The starting design is a 64-residue minibinder that lays a helix and a strand against a putative pterin-4-alpha-carbinolamine dehydratase from Dechloromonas aromatica. All structures and binding outcomes here are computed, and none has been checked by experiment.

Target sequence: MATSCNLADRQCTPCEGGIAPLENSVAAVMLDTLPGWTLDGQRLDKTYVFRNHYEAMAFVNAIAWVSHRENHHPELIVGYKDVRVRYWTHAIGGLSENDFICAAKLEKLLEI

Starting binder sequence: LRKILLALRLALLFLDLMAEYGPDDEDMPDFSETLSFYDDDGSEVTFTFVRENGEYYVIIRFPN

The two are predicted to dock like this:
């Protein structure tokens, strides 16, 4: 069975302030579906390492596309062949479902 | 989307130039410089260009 409604197929929705961040137990379940992702404080975190600069460039551009479509953006730390991606939701000061949805979409980019 | 694409091109150019023409690592001081780009709606995207311990990277932050 695909994991919990297959996060990559879901769409991000606007997240208004005044809503509490996801509870740790919920976040842990979602995190289990995301290979290589970790929690770093209240932030989802993964570093992707590529064979060369051009693959890293392509990935960063693909992230920009996903981020624009979902209207939800990570912090990116871009090196020559590596890309660190950090998701969190500023409006609530923590993690929302959007953070996990977008992380799953990035994982889907690499399956092709 | 245009501002995001411009910003990505600048980051990639920075990384390429540093790999090809950057000074010897041991003699170059570390630095951190931030540029702000604004979309038509006033949203700010920042790019921080960093040299730290001989490594070059760019931090990209979006308004949300």
């Amino acid at each position: 069975m695909a994991t919990s409604c297959n996060l990559a197929d879901r769409q991000c929705t606007p997240c208004e302030g005044g809503i509490a961040p996801l509870e740790n137990s919920v976040a842990a379940v979602m995190l289990d579906t995301l290979p290589g992702w970790t929690l770093d404080g209240q932030r989802l975190d993964k570093t992707y390492v590529f064979r060369n600069h051009y693959e890293a460039m392509a990935f960063v551009n693909a992230i920009a596309w996903v981020s624009h479509r979902e209207n939800h953006h990570p912090e990116l730390i871009v090196g020559y062949k590596d890309v660190r991606v950090r998701y969190w939701t500023h409006a609530i000061g923590g993690l929302s479902e959007n953070d996990f949805i977008c992380a799953a979409k990035l994982e889907k980019l690499l399956e092709i | 989307l245009r501002k995001i694409l411009l910003a990505l091109r600048l980051a990639l150019l920075f990384l390429d130039l540093m790999a090809e023409y950057g000074p010897d690592d041991e003699d170059m001081p570390d630095f951190s410089e931030t540029l702000s780009f604004y979309d038509d709606d006033g949203s700010e995207v920042t790019f921080t260009f960093v040299r730290e311990n001989g490594e070059y990277y760019v931090i990209i932050r979006f308004p949300n």

Along the binder's first helix, L8 and L12 rest on target V60 and M57, L15 on target H53, V78 and G79, D16 on target H53, and A19 on target Y80. The binder's third strand pairs with a target strand, with V58 and I60 making backbone hydrogen bonds to target V78 and L76. Binder R61 adds a salt bridge to target E75. Each round makes its replacements in the running best binder and is compared with it.

## Round 1: L5F/F62W

Binder L5 has no steady contact, while F62 leans on target H73. The pair of replacements is expected to enhance affinity and is carried forward. F5 reaches target A64, and W62 spans target H73 and L76. The larger rings probably bury more surface, though their contributions cannot be separated.

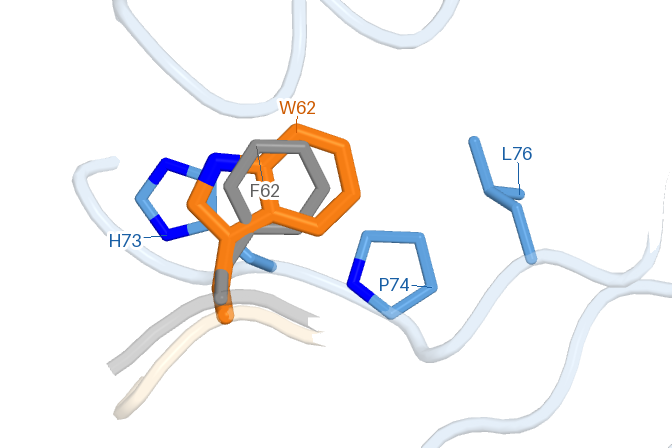
F62W beside target H73, P74 and L76, with the old side chain gray, the new one orange and target residues blue. Only one of the repeated predictions is pictured each time, with dashes for its possible hydrogen bonds; the discussion ignores those that don't recur across predictions.

## Round 2: D16S/W62T

Binder D16 lies against target H53, and W62 covers target H73 and L76. This variant is expected to be a weaker binder and is set aside. S16 hydrogen-bonds to target H53, but T62 reaches only H73. Uncovering target L76 may contribute, although neither replacement is tested alone.

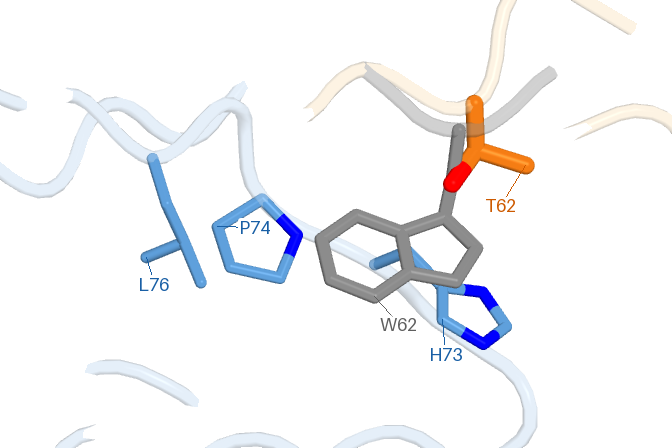
W62T with target H73, P74 and L76.

## Round 3: A19Y/V58M/W62S

Binder A19 touches target Y80, V58 pairs with target V78, and W62 sits on target H73 and L76. Predicted affinity is about unchanged, so the running best stays. Y19 spreads over target H53, G79 and Y80 and hydrogen-bonds to the Y80 backbone. M58 keeps the strand pairing, while S62 gives up target L76. Gains on the helix may offset losses on the strand.

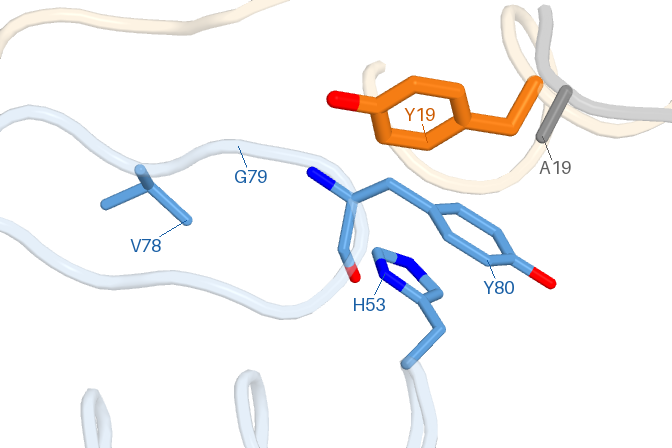
A19Y among target H53, V78, G79 and Y80.

## Round 4: L1Q/L8Y/L15Y

Binder L1 meets target H68, L8 meets target V60 and N61, and L15 meets target V78 and G79. Replacing all three is expected to reduce affinity, and the leucines stay. Y15 hydrogen-bonds to the target backbone from V78 to Y80, but Q1 has no steady partner, Y8 shifts to target A64, and L12 leaves target M57. The bulky rings may disturb how the helix sits.

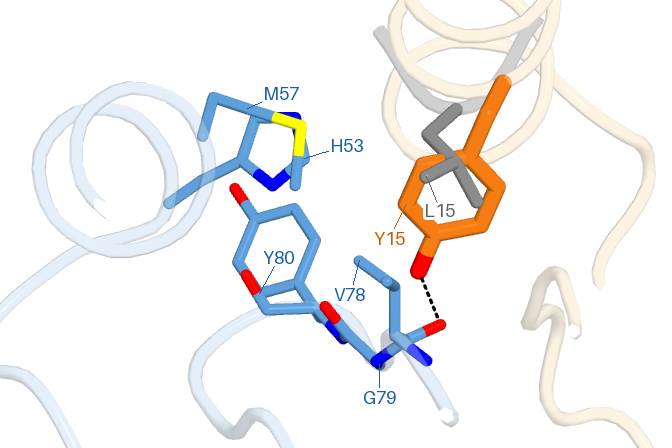
L15Y near target H53, M57 and V78 to Y80, with the old binder laid onto the new pose.

## Round 5: L1N/L15Y/N64Y

Binder L1 touches target H68, L15 touches target V78 and G79, and N64 hydrogen-bonds to target H72. A weaker binder is expected, and the variant is dropped. N1 retains target H68, Y15 bonds to the backbone of target G79 and Y80, and Y64 engages target N71 and H73. Binder L8 loses target V60, however, suggesting that added hydrogen bonds need not mean a better overall fit.

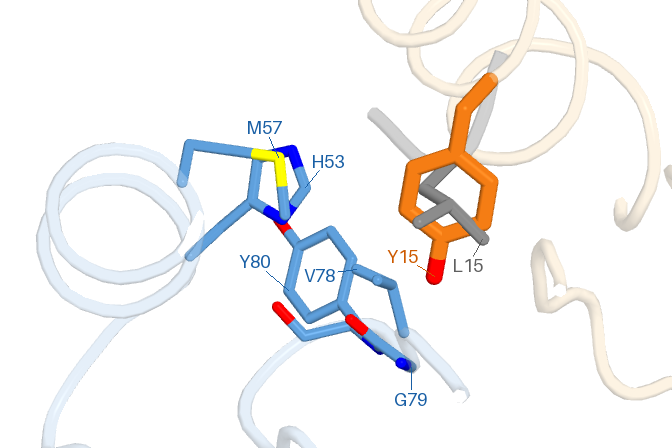
L15Y with target H53, M57, V78, G79 and Y80.

## Round 6: L1Y/D16Q/A19I

Binder L1, D16 and A19 rest on target H68, H53 and Y80, respectively. The replacements are expected to leave affinity much as it is and are not kept. Each new side chain holds its predecessor's partner, so these positions appear to accept varied shapes.

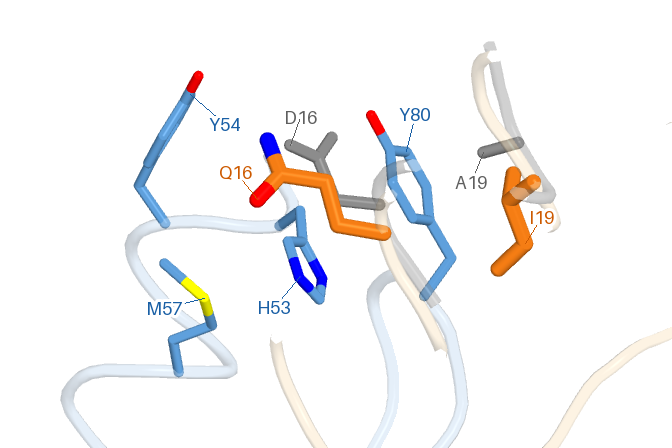
D16Q/A19I beside target H53, Y54, M57 and Y80.

## Round 7: I59V/N64W

Binder I59 lies across target E75 and I77, and N64 bonds to target H72. Expected affinity holds level, leaving the running best in place. V59 keeps both partners, and W64 packs against and hydrogen-bonds to target N71 and H73. Contacts at a chain end may be too mobile to add much.

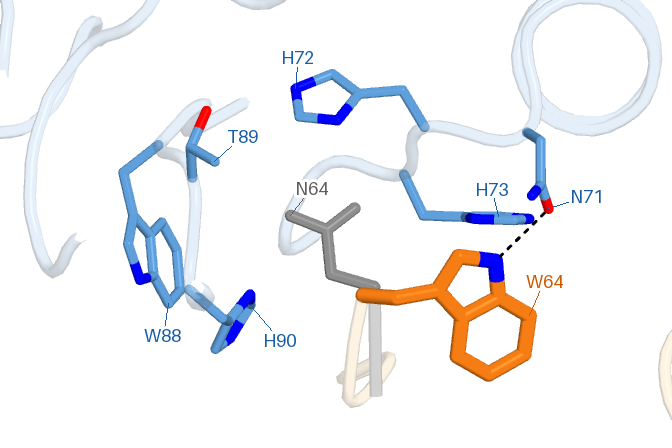
N64W near target N71 to H73 and W88 to H90.

## Round 8: Y57Q/V58Y/P63L

Binder Y57 covers target I77, V58 pairs with target V78, and P63 grazes target H90. This combination is expected to reduce affinity and is discarded. Q57 and Y58 preserve the old contacts, and L63 has no steady one. Both I60 and W62 lose their packing against target L76, so the strand may fit less snugly.

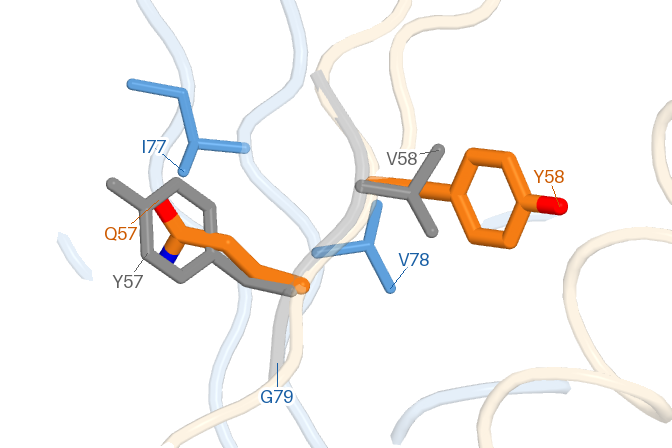
Y57Q/V58Y alongside target I77, V78 and G79.

## Round 9: I59R/I60M/R61N

Binder I59 touches target E75 and I77, I60 pairs with and packs against target L76, and R61 forms the salt bridge to target E75. The result is expected to be a much weaker binder and is not kept. R59 takes over the salt bridge, M60 keeps the pairing and adds target V78, and N61 only brushes target E75. A relocated bridge may be a poor substitute, but the helix also loses contacts and the cause remains open.

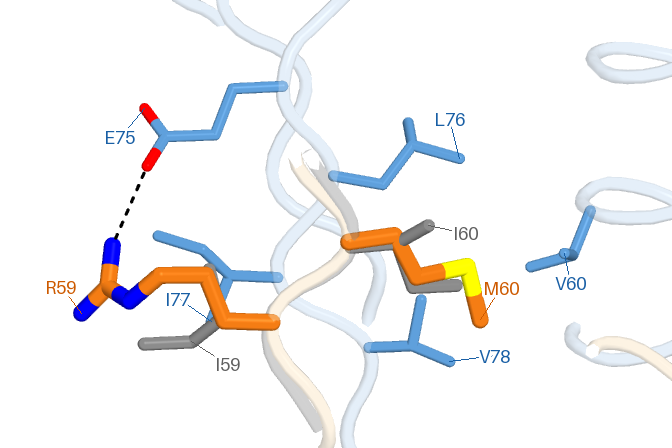
I59R/I60M with target V60 and E75 to V78.

## Round 10: Y57Q/I60K/W62T

Binder Y57 sits on target I77, I60 on target L76, and W62 on target H73 and L76. These replacements are expected to reduce affinity sharply, and none is retained. The binder can no longer be placed reliably, so new contacts cannot be read. Putting a charge against a leucine while removing two aromatic rings plausibly undermines the strand's hydrophobic packing.

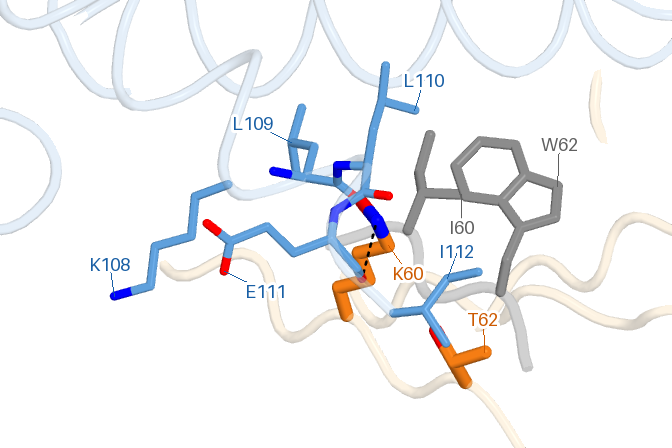
I60K/W62T with target K108 to I112, the old binder laid onto the new pose.

## Round 11: Y38F/P63S

Binder Y38, in the first strand, has no steady target contact, and P63 just reaches target H90. Little change in affinity is expected, and the running best stands. Neither new residue engages the target steadily, which fits a peripheral role for both.

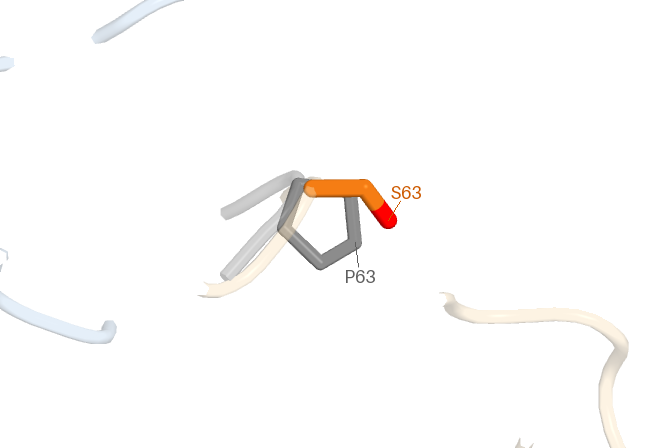
P63S, with no target residue close enough to draw.

## Round 12: L8I/D41N/S43N

Binder L8 packs against target V60 and N61, while D41 in a loop and S43 in the second strand have no steady partners. The variant is expected to be a stronger binder and becomes the running best. I8 only skims target V60, N61 and A64, and neither asparagine makes a steady contact in this model. The contacts do not explain the gain.

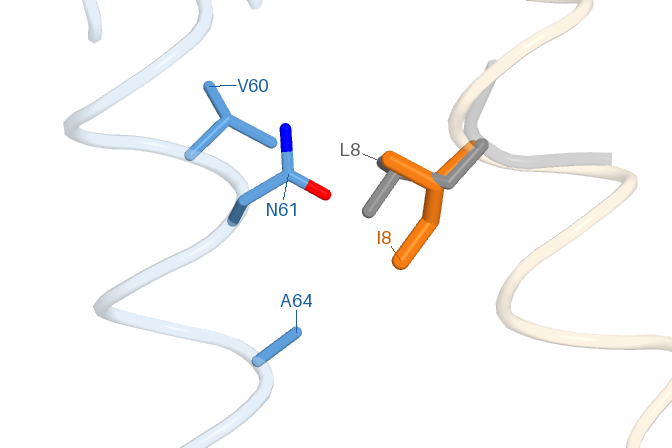
L8I facing target V60, N61 and A64.

## Round 13: L15Y/Y57H/I59D

Binder L15 rests on target V78 and G79, Y57 on target I77, and I59 on target E75 and I77. A far weaker binder is expected, so all three residues stay. No trustworthy bound arrangement emerges. D59 might repel target E75, and Y15 has already appeared in variants predicted to be weaker, but no replacement can be singled out.

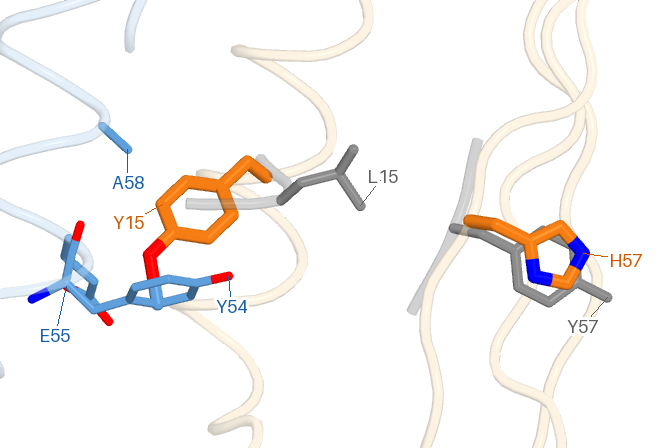
L15Y/Y57H with target Y54, E55 and A58, the old binder laid onto the new pose.

## Round 14: I59Y/W62Y/N64L

Binder I59 contacts target E75 and I77, W62 covers target H73 and L76, and N64 now hydrogen-bonds to target N71 and H73. The variant is expected to bind about equally well and is not adopted. Y59 keeps target I77, Y62 keeps target H73 and gains a backbone hydrogen bond to H90, and L64 makes only glancing contact. New helix packing on target H53, V60 and N61 may balance the losses.

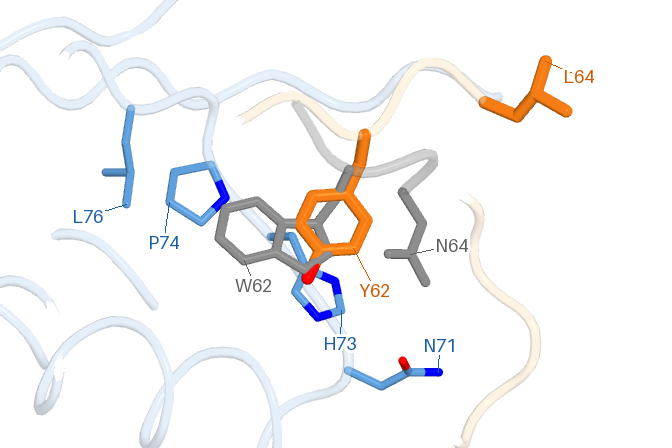
W62Y/N64L near target N71, H73, P74 and L76.

## Round 15: I59K/I60L

Binder I59 spans target E75 and I77, and I60 holds target L76 by backbone and side chain. Predicted affinity scarcely moves, and both isoleucines remain. K59 and L60 reproduce those contacts, probably because lysine has a long nonpolar stem and leucine preserves the hydrophobic character.

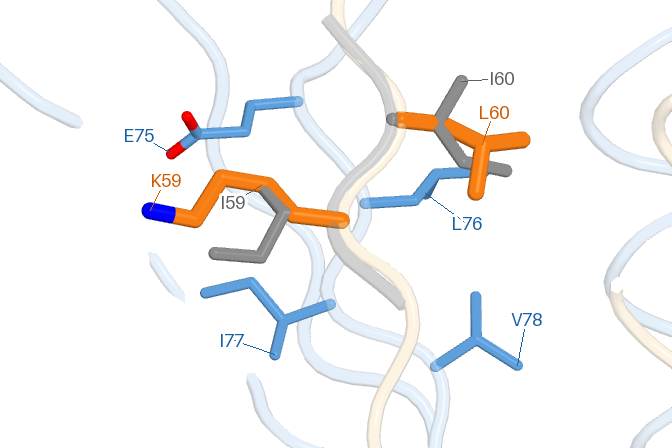
I59K/I60L along target E75 to V78.

## Round 16: R2L/D16E/P29D

Binder R2 in the helix and P29 in a loop lack steady contacts, while D16 leans on target H53. Affinity is expected to be similar, so nothing is carried forward. E16 still rests on target H53, and the other two remain unengaged, consistent with a largely unaltered interface.

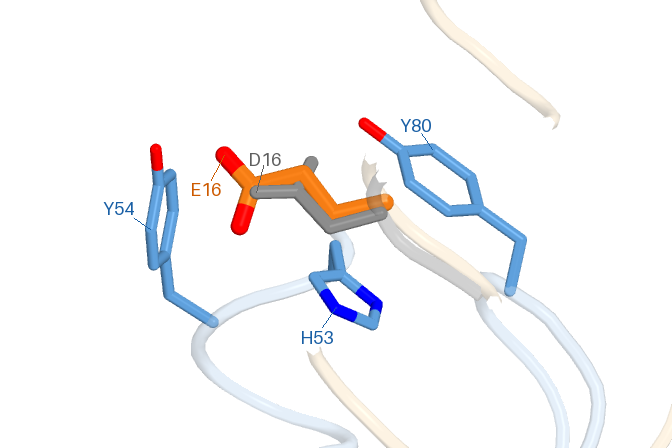
D16E beside target H53, Y54 and Y80.

## Round 17: L12Q/D16E/P63S

Binder L12 packs against target M57 and V60, and its backbone bonds to target H53. D16 also touches H53, and P63 grazes target H90. Together the replacements are expected to enhance affinity, giving a new running best. Q12 keeps the backbone bond and lies on target H53 and M57, E16 hydrogen-bonds to target Y54, and S63 stays marginal. Long polar side chains may suit this partly polar patch. D16E and P63S each appeared in neutral variants, which hints at Q12 or a joint effect without isolating either.

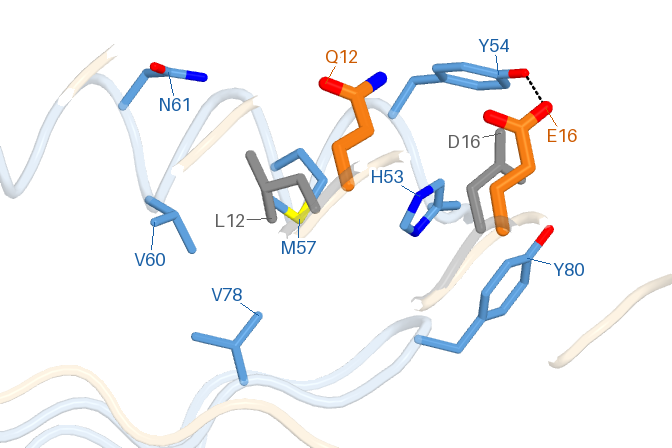
L12Q/D16E with target residues including H53, Y54, M57 and V60.

## Round 18: F5T/E16W/W62Y

Binder F5 now touches target N61, E16 bonds to target Y54, and W62 covers target H73, P74 and L76. This variant is expected to be a weaker binder and is set aside. T5 has no steady contact, W16 trades the hydrogen bond for packing on target H53, and Y62 retains only target H73. Any of these losses could contribute.

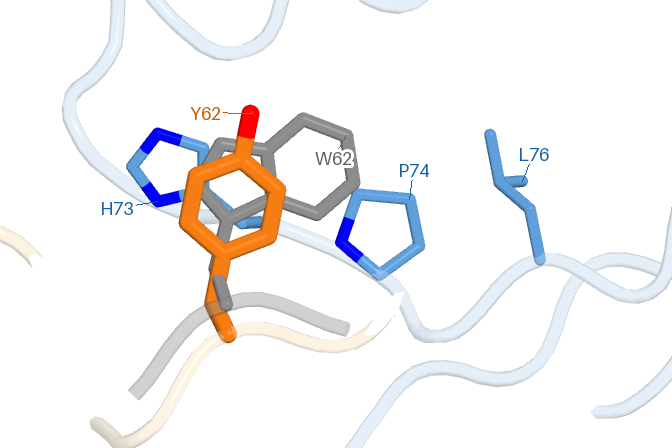
W62Y against target H73, P74 and L76.

## Round 19: I4L/S36T/N41D

Binder I4 brushes target A64, S36 in the first strand has no steady partner, and N41 now touches and hydrogen-bonds to target N71. Expected affinity is essentially the same, and the running best is retained. L4 and T36 behave like their predecessors, while D41 only grazes target N71, suggesting that this hydrogen bond is dispensable.

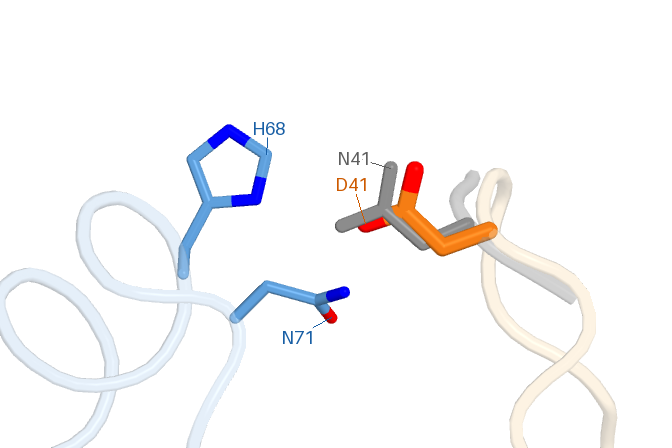
N41D near target H68 and N71.

## What the predictions favor

The overall best design comes from round 17 and carries L5F/L8I/L12Q/D16E/D41N/S43N/F62W/P63S. It is expected to be a much stronger binder than the start, and its interface is predicted with confidence.

Final binder sequence: LRKIFLAIRLAQLFLELMAEYGPDDEDMPDFSETLSFYDDNGNEVTFTFVRENGEYYVIIRWSN

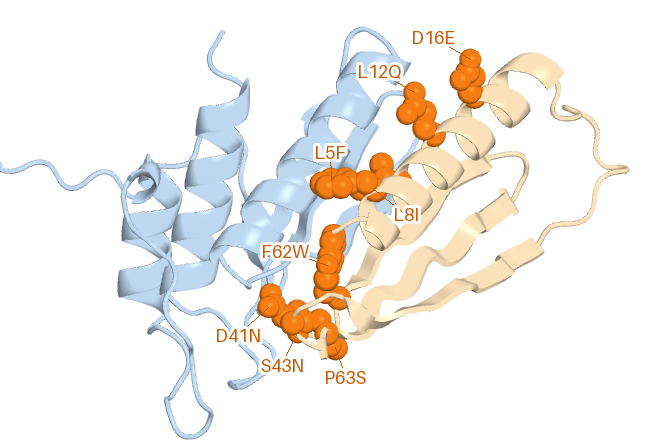
The final complex, with the target pale blue, the binder pale orange and side chains that differ from the start as orange spheres.

The predictions favor a binder strand paired with target L76 and V78 through positions 60 and 58. Around that pairing, they favor tyrosine at 57 over target I77, isoleucine or leucine at 60, and arginine at 61 for target E75. Tryptophan at 62 gives the broadest coverage of target H73, P74 and L76, although smaller residues are tolerated in some combinations. Position 59 accepts valine, tyrosine or lysine as well as isoleucine.

On the binder helix, the favored set is phenylalanine at 5, aliphatic residues at 8 and 15, and glutamine at 12 with glutamate at 16 facing target H53, Y54 and M57. Binder positions 19 and 64 appear permissive.

Because the replacements come in groups, the cautions are inferences. The predictions argue against tyrosine at binder position 15, despite its extra hydrogen bonds. Above all, they disfavor combinations that put polar or charged residues at 57 and 60, set an acid at 59 beside target E75, or give up the arginine at 61.